# Editing a minibinder against adenosylcobinamide kinase

The target is the bifunctional adenosylcobinamide kinase/adenosylcobinamide-phosphate guanylyltransferase from Eubacteriales.

Target sequence: MKIIVIGGTRSGKSFMAEELSKILNGKKSDILYLATMQPFCIEDKERINSHIERRKECNFKTLEVFSDISSIKNKIKLSDTILLDSVTTLLNNEMFKDKVIEKNISKRISKEILEISRLCKNIIIVSDYIFSDSIIYDDLVVNYSRELAYINRGIVKDFDIVIECINNNYIIHKGKAEGENLINEIY

Starting binder: NEEEEIEKEFDEAEKEYREKSAALRKAGDEEGLRKLIAAFLDSQQELRRRFLRASLKAIKEAENQ

Predicted structure:
């Protein structure tokens, strides 16, 4: 099963994605949580640790992958359920990694995500809206927003369910019947 | 097609943002710049939502041919 959950801050997207991953994984093994947030200061480390502590209760195994998502292919089993949180942070890390602008960065990231999606049983991807307090205020903010749209475009064809979370509600853009059945198990 | 129309809207919004932000930075208007960035990010969210819907529609139409 391949699911993308899109939403803004406090939209319920992380809760939705975590619950979907638990339902799809069952109870046999830990969910492989791909954490893309880099700590830049003590406050970032505290936020990251808070997320890790919460997930310990929920049978998650955290792998820190700030860039080059393909680097973890040899750590994935075909029986795994993967939760990638988030594509937005991954894109941010990749855009600021070495050079400011990589041609076709959205195509590369989409291809890498699709490759990983074929190596596991289930994948749930979180994609955020872009927020002013988490982005460097320069010309990159312009390219970043459009590149995120292109990543979503590049993966949704091969994904089964596309969910958007808005103000603690949701819209299913693709896979409505199956998506409703899964969401009904949460609430 | 609808995806191409939305890409033109991305182009227009980006051009307008660059012109307005450059003027505000030159004037030293930090409050105006904060408001411009917030408005730009809100408009970009709506463009991304519309682009996603257009993309899914185009994919579905291509699969039905």
């Amino acid at each position: 099963m391949k699911i993308i959950v899109i939403g803004g801050t406090r939209s319920g997207k992380s809760f939705m994605a975590e619950e979907l991953s638990k339902i799809l994984n069952g109870k046999k093994s830990d969910i492989l949580y791909l954490a893309t947030m880099q700590p830049f200061c003590i406050e970032d480390k505290e936020r990251i640790n808070s997320h890790i502590e919460r997930r310990k209760e929920c049978n998650f195994k955290t792998l820190e992958v700030f860039s080059d998502i393909s680097s973890i292919k040899n750590k994935i089993k075909l029986s795994d359920t993967i939760l990638l949180d988030s594509v937005t942070t991954l894109l941010n890390n990749e855009m600021f990694k070495d050079k400011v602008i990589e041609k076709n960065i959205s195509k590369r990231i989409s291809k890498e995500i699709l490759e990983i999606s074929r190596l596991c049983k289930n994948i749930i991807i979180v994609s955020d809206y872009i927020f002013s307090d988490s982005i460097i205020y320069d010309d990159l903010v312009v390219n970043y927003s459009r590149e995120l749209a292109y990543i979503n475009r590049g993966i949704v064809k091969d994904f089964d369910i596309v969910i958007e979370c808005i103000n603690n509600n949701y819209i299913i853009h693709k896979g409505k019947a199956e998506g409703e059945n899964l969401i009904n198990e949460i609430y | 097609n609808e995806e191409e129309e939305i890409e033109k809207e991305f182009d227009e919004a980006e051009k307008e943002y660059r012109e307005k932000s450059a003027a505000l930075r030159k004037a030293g208007d930090e409050e105006g710049l904060r408001k411009l960035i917030a408005a730009f990010l809100d408009s970009q969210q709506e463009l991304r939502r519309r682009f996603l819907r257009a993309s899914l529609k185009a994919i579905k139409e291509a699969e039905n041919q």

Every structure and outcome here is a computed prediction, and none comes from a binding measurement.

## Salt bridges and hydrophobic contacts on both helices

How do the binder edits E14D, Y17F and R49K change affinity for the target? They are predicted to lower it sharply, so the starting design remains our baseline, the best design so far. Asp14 keeps the salt bridge to target Arg146, and Phe17 still rests on target Val141 and Val142, adding Asp138. Lys49 trades a salt bridge with target Glu164 for contact with Tyr129. Elsewhere, the binder's Arg25 and Ile37 let go of target Tyr137, though new polar links form to Asp138. These mixed changes offer no single explanation.

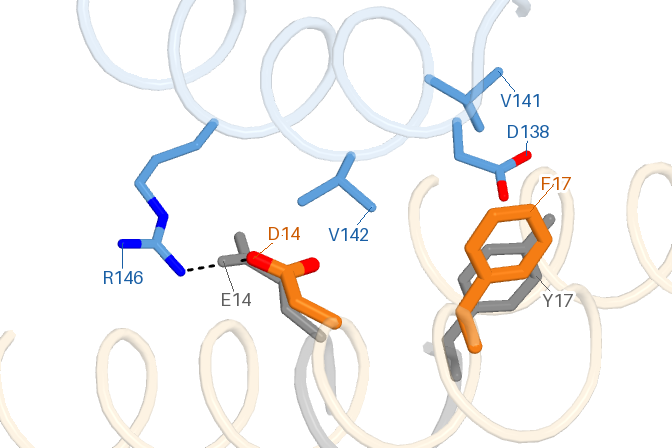
Y17F and E14D beside target Asp138, Val141, Val142 and Arg146, with old side chains gray, new ones orange and target residues blue. Throughout, dashed lines are the polar contacts of just the one model drawn; some don't hold up in repeat predictions, and the text doesn't count them.

Would you expect D11W and L56Y to destabilise the complex? Yes, it is likely much less stable. Asp11 formed a salt bridge with target Arg146, which tryptophan cannot replace, and Leu56 lay against target Val156 and His173, where tyrosine may be too bulky. The variant cannot be placed reliably on the target, so its new contacts are unknown.

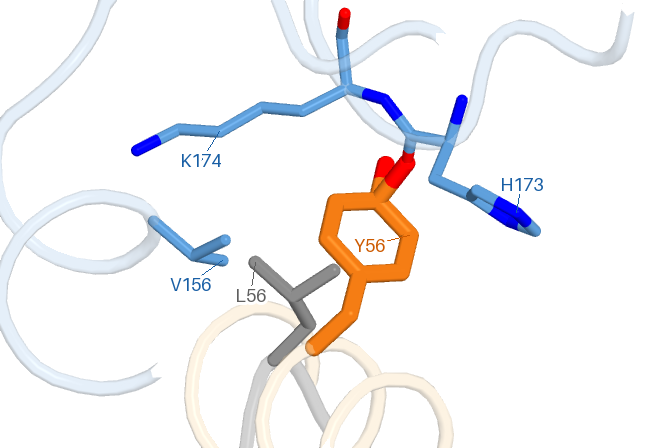
L56Y beside target Val156, His173 and Lys174.

Where does the variant with Q44E, F51A and L56F land relative to the baseline? It is predicted far below, again without a trustworthy binding geometry. Gln44 hydrogen-bonded to target Ser145, and Phe51 covered target Ala149, Tyr150 and Arg153. Adding a charge, removing that ring or enlarging Leu56 could each contribute.

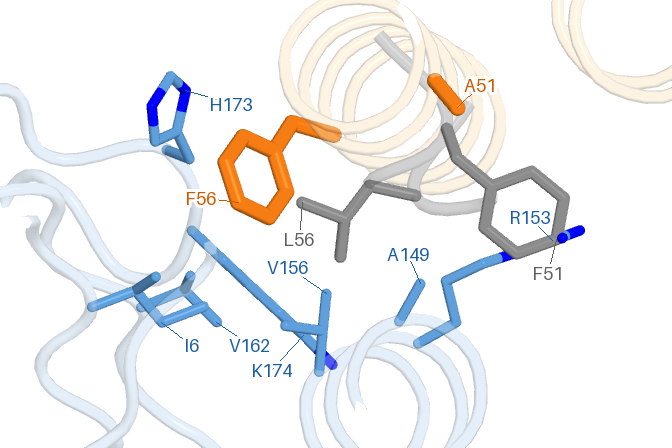
L56F and F51A with target Ala149, Arg153, Val156 and His173.

What do E3Y and R49Y do to affinity? They probably lower it a great deal. Neutral rings replace the binder's salt-bridging partners for target Arg153 and Glu164, respectively. Lost charge pairing or added bulk may be responsible, but the modelled complex is too uncertain to say.

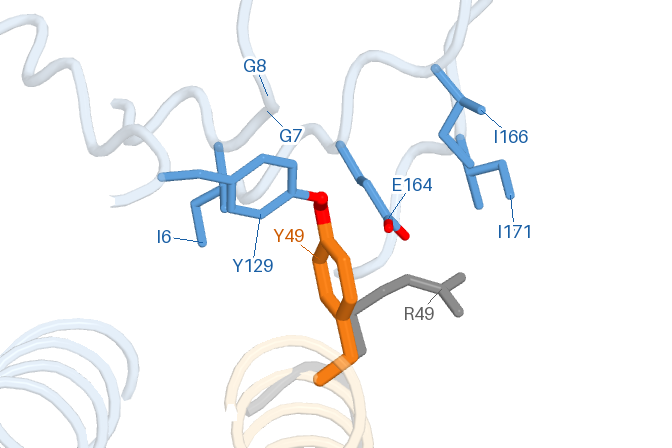
R49Y near target Tyr129, Glu164, Ile166 and Ile171.

Should E3N and R48K destabilise the complex? No, stability likely stays about the same, and the baseline stands. Asn3 gives up the salt bridge to target Arg153, suggesting that its loss alone does not explain the previous round. Lys48 stays against target Ser145 and Leu148, but moves its hydrogen bond from Ser145 to the backbone of Tyr129.

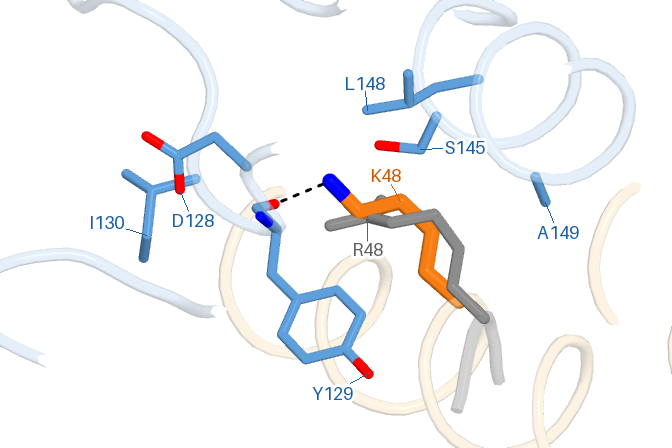
R48K among target Tyr129, Ser145, Leu148 and Ala149.

Where do F51I and L56I leave the design? Far below the baseline, by prediction. Ile51 only grazes target Ala149 and Arg153 and loses Tyr150, while Ile56 keeps target His173 but shifts from Val156 to Val162. Hydrophobicity alone seems insufficient: isoleucine branches close to the backbone and fills space differently from either original residue.

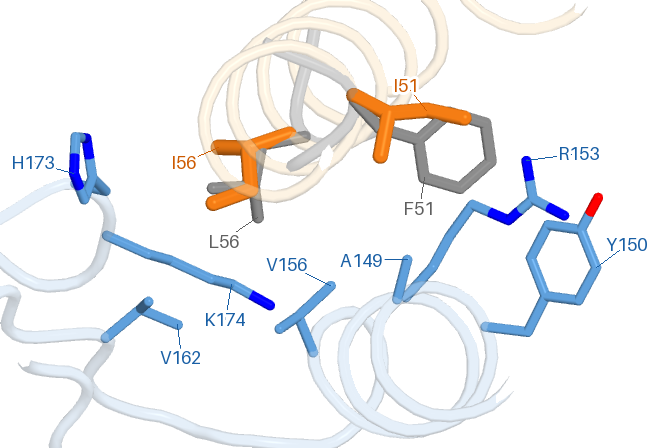
L56I and F51I with target Ala149, Tyr150, Arg153, Val156, Val162 and His173.

## Along the target's helix and Tyr129

How do A23K and F40Y affect affinity? They probably leave it about unchanged, and neither is kept. Binder position 23 makes no lasting target contact with either side chain. Tyr40 preserves the ring's contact with target Val142 and adds a hydrogen bond to its backbone, which may only repay the cost of taking the hydroxyl out of water.

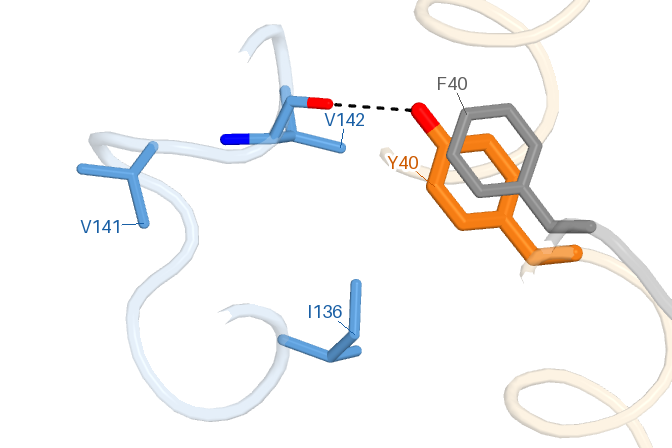
F40Y beside target Ile136, Val141 and Val142.

Would you expect Q45F, L52N and S55T to destabilise the complex? Yes, it is likely destabilised. Phe45 loses the glutamine's contact with target Tyr129, while Thr55 stays on target Arg153. Asn52 abandons the leucine's contact with target Ile6 and hydrogen-bonds to target Asn152 and the Ala149 backbone. Those polar bonds may be poor compensation for hydrophobic packing.

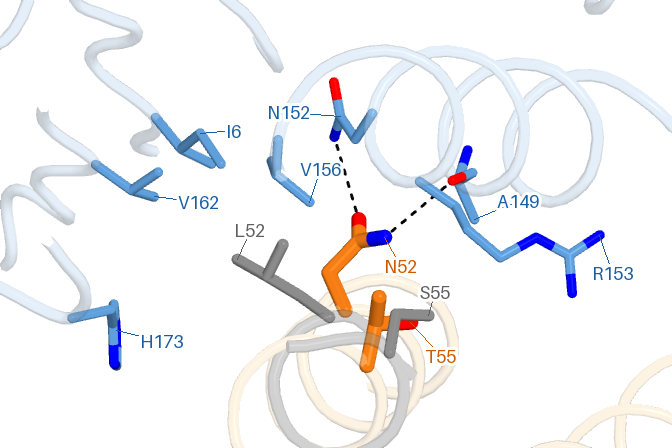
L52N and S55T near target Ile6, Ala149, Asn152 and Arg153.

Where does the variant with R48Q and R49K land? It is predicted above the baseline, and both edits carry forward. Like the arginine, Gln48 hydrogen-bonds to target Ser145, but it also reaches the Tyr129 backbone. An amide can both donate and accept hydrogen bonds, which may suit this spot. Lys49 leaves target Glu164 for Tyr129, just as in the unfavorable first round, so that move is no guarantee of improvement.

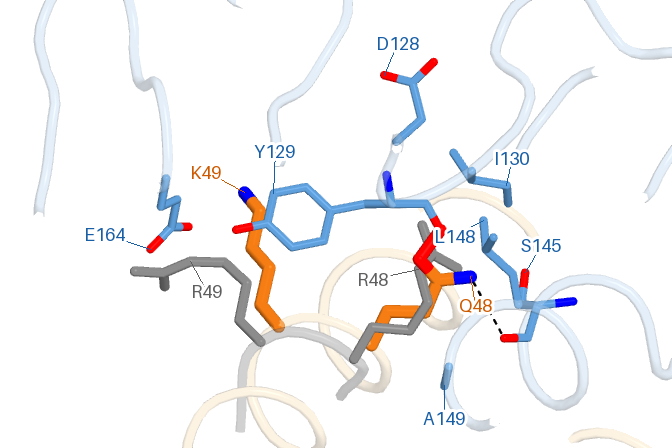
R48Q and R49K with target Tyr129, Ile130, Ser145 and Glu164.

## Around target Val142, Arg146 and Val156

How do Y17E, L56A and E63Q change affinity? They probably drop it far below the new baseline. Glu17 scarcely reaches target Val142, where the tyrosine sat. Ala56 keeps target His173 but loses Val156 and Val162, and binder position 63 only brushes target Lys174 either way. Reduced hydrophobic contact on both helices is a plausible cause.

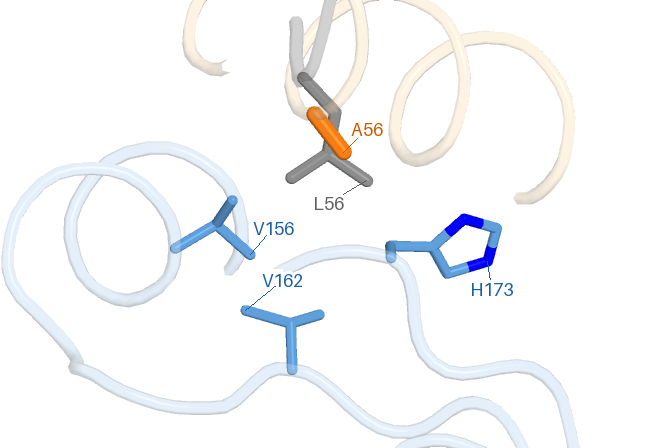
L56A beside target Val156, Val162 and His173.

Do E14Q, R25K and R53Q destabilise the complex? Yes, they likely do. Gln14 gains a hydrogen bond to the backbone of target Val142 but loses Asn143 and the Arg146 salt bridge. Gln53 forfeits the baseline's salt bridge to target Glu164, and binder position 25 remains at the fringe. Weaker charge pairing may contribute, though neither bridge is tested alone.

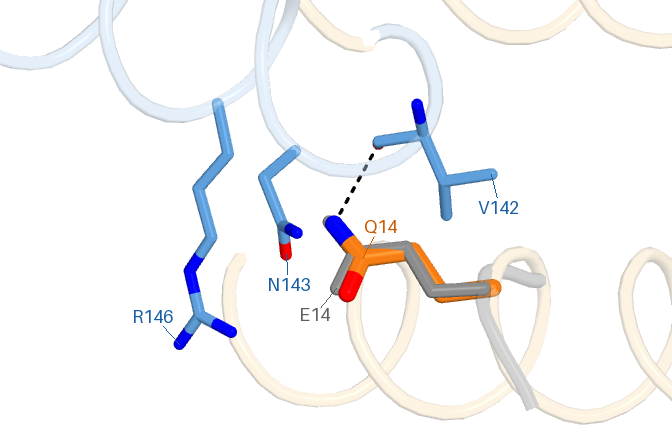
E14Q with target Val142, Asn143 and Arg146.

Where do D11A and F51L put the design? The prediction places it below the baseline. Ala11 cannot keep the salt bridge to target Arg146. Leu51 still meets target Ala149, Tyr150 and Arg153, but lacks the broad face of a ring. Either edit could account for the decline.

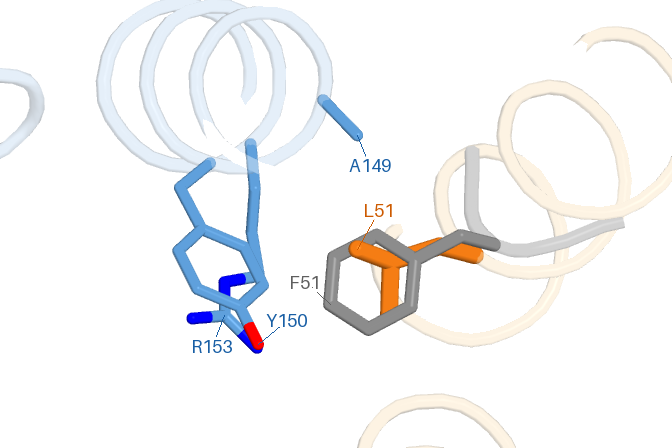
F51L against target Ala149, Tyr150 and Arg153.

What happens to affinity with E14Q and R18F? It probably falls. Gln14 again stays on target Val142 while losing Asn143 and Arg146. Phe18 touches that same valine, as the arginine did, and gains no new partner. Both rounds containing E14Q fare worse, but both also remove a nearby binder arginine, so the cause stays open.

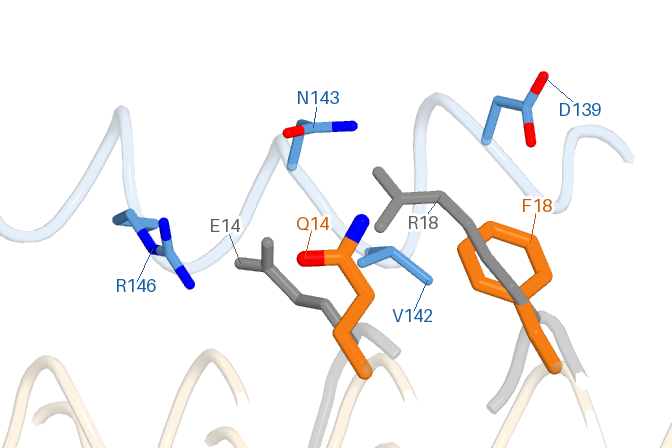
E14Q and R18F near target Asp139, Val142, Asn143 and Arg146.

## The target's loop from Ile130 to Asn143

Would you expect L41M, Q45G and F51Y to destabilise the complex? No, it is likely stabilised, and all three edits join the baseline. Where Leu41 touched target Ile130 and Tyr137, the flexible Met41 spans Phe131, Ser132 and Tyr137. Gly45 exchanges side-chain contacts with target Tyr129 and Ile130 for a backbone-to-backbone hydrogen bond with Ile130. Tyr51 retains the phenylalanine's partners.

Glycine usually costs a helix some stability, but here it may let the target loop come closer. A new hydrogen bond from binder Asp42 to the backbone of target Ser132 fits that idea, although the gain belongs to the edits as a group.

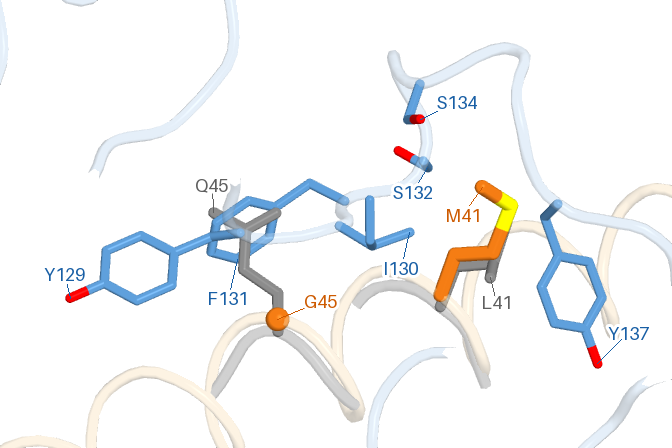
L41M and Q45G beside target Tyr129, Ile130, Phe131, Ser132 and Tyr137.

Where does the variant with E7D and E14I land? It is predicted on par with the baseline, so neither edit is adopted. Ile14 keeps target Val142 and Asn143 but loses the Arg146 salt bridge. Asp7 stays on target Tyr150 and adds a hydrogen bond to it, plus a backbone hydrogen bond with Arg146. The Glu14 bridge therefore seems replaceable, at least with these contacts present.

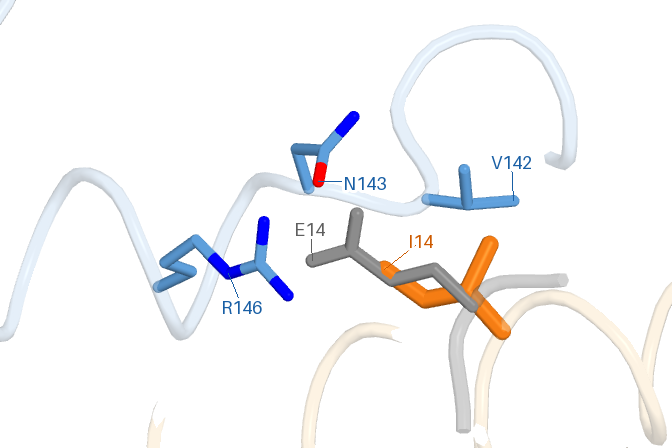
E14I beside target Val142, Asn143 and Arg146.

## The whole interface

The best design carries L41M, Q45G, R48Q, R49K and F51Y, all on the second helix, and is predicted to be far better than the start.

Final binder: NEEEEIEKEFDEAEKEYREKSAALRKAGDEEGLRKLIAAFMDSQGELQKRYLRASLKAIKEAENQ

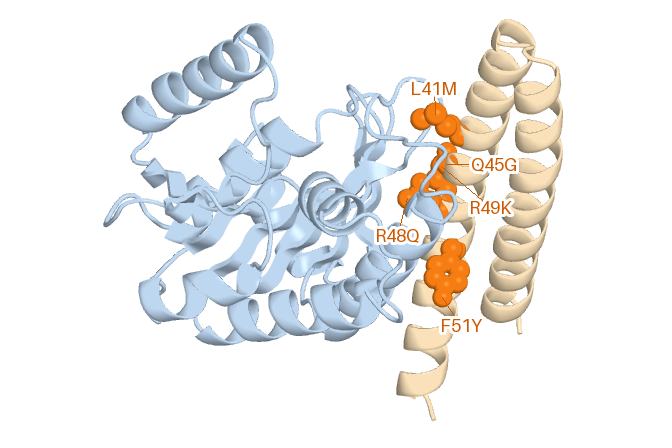
The final complex, with the target pale blue, the binder pale orange and side chains that differ from the start as orange spheres.

What does this target want from a binder? Because the edits come in groups, each preference is an inference. The predictions favor a close fit to the target's Asp128 to Ser132 stretch: flexible Met41, tiny Gly45, Asp42 and Gln48 hydrogen-bonding to the target backbone, and Lys49 lying against target Tyr129 and Phe131.

Further along the binder, they favor an aromatic ring at position 51 over target Ala149, Tyr150 and Arg153, leucine at 52 against target Ile6, and leucine at 56 against target Val156, Val162 and His173. On the first helix, they favor a ring at 17 beside target Val142 and an acid at 11 facing target Arg146. Binder positions 3, 23 and 40 look more tolerant.

The predictions argue against shrinking the ring at binder position 51, making 52 polar, or removing the salt bridges at 14 and 53 together. Above all, they favor leaving Leu56 alone: every variant that replaces it, whether with a larger, smaller or differently branched side chain, is predicted to fare far worse.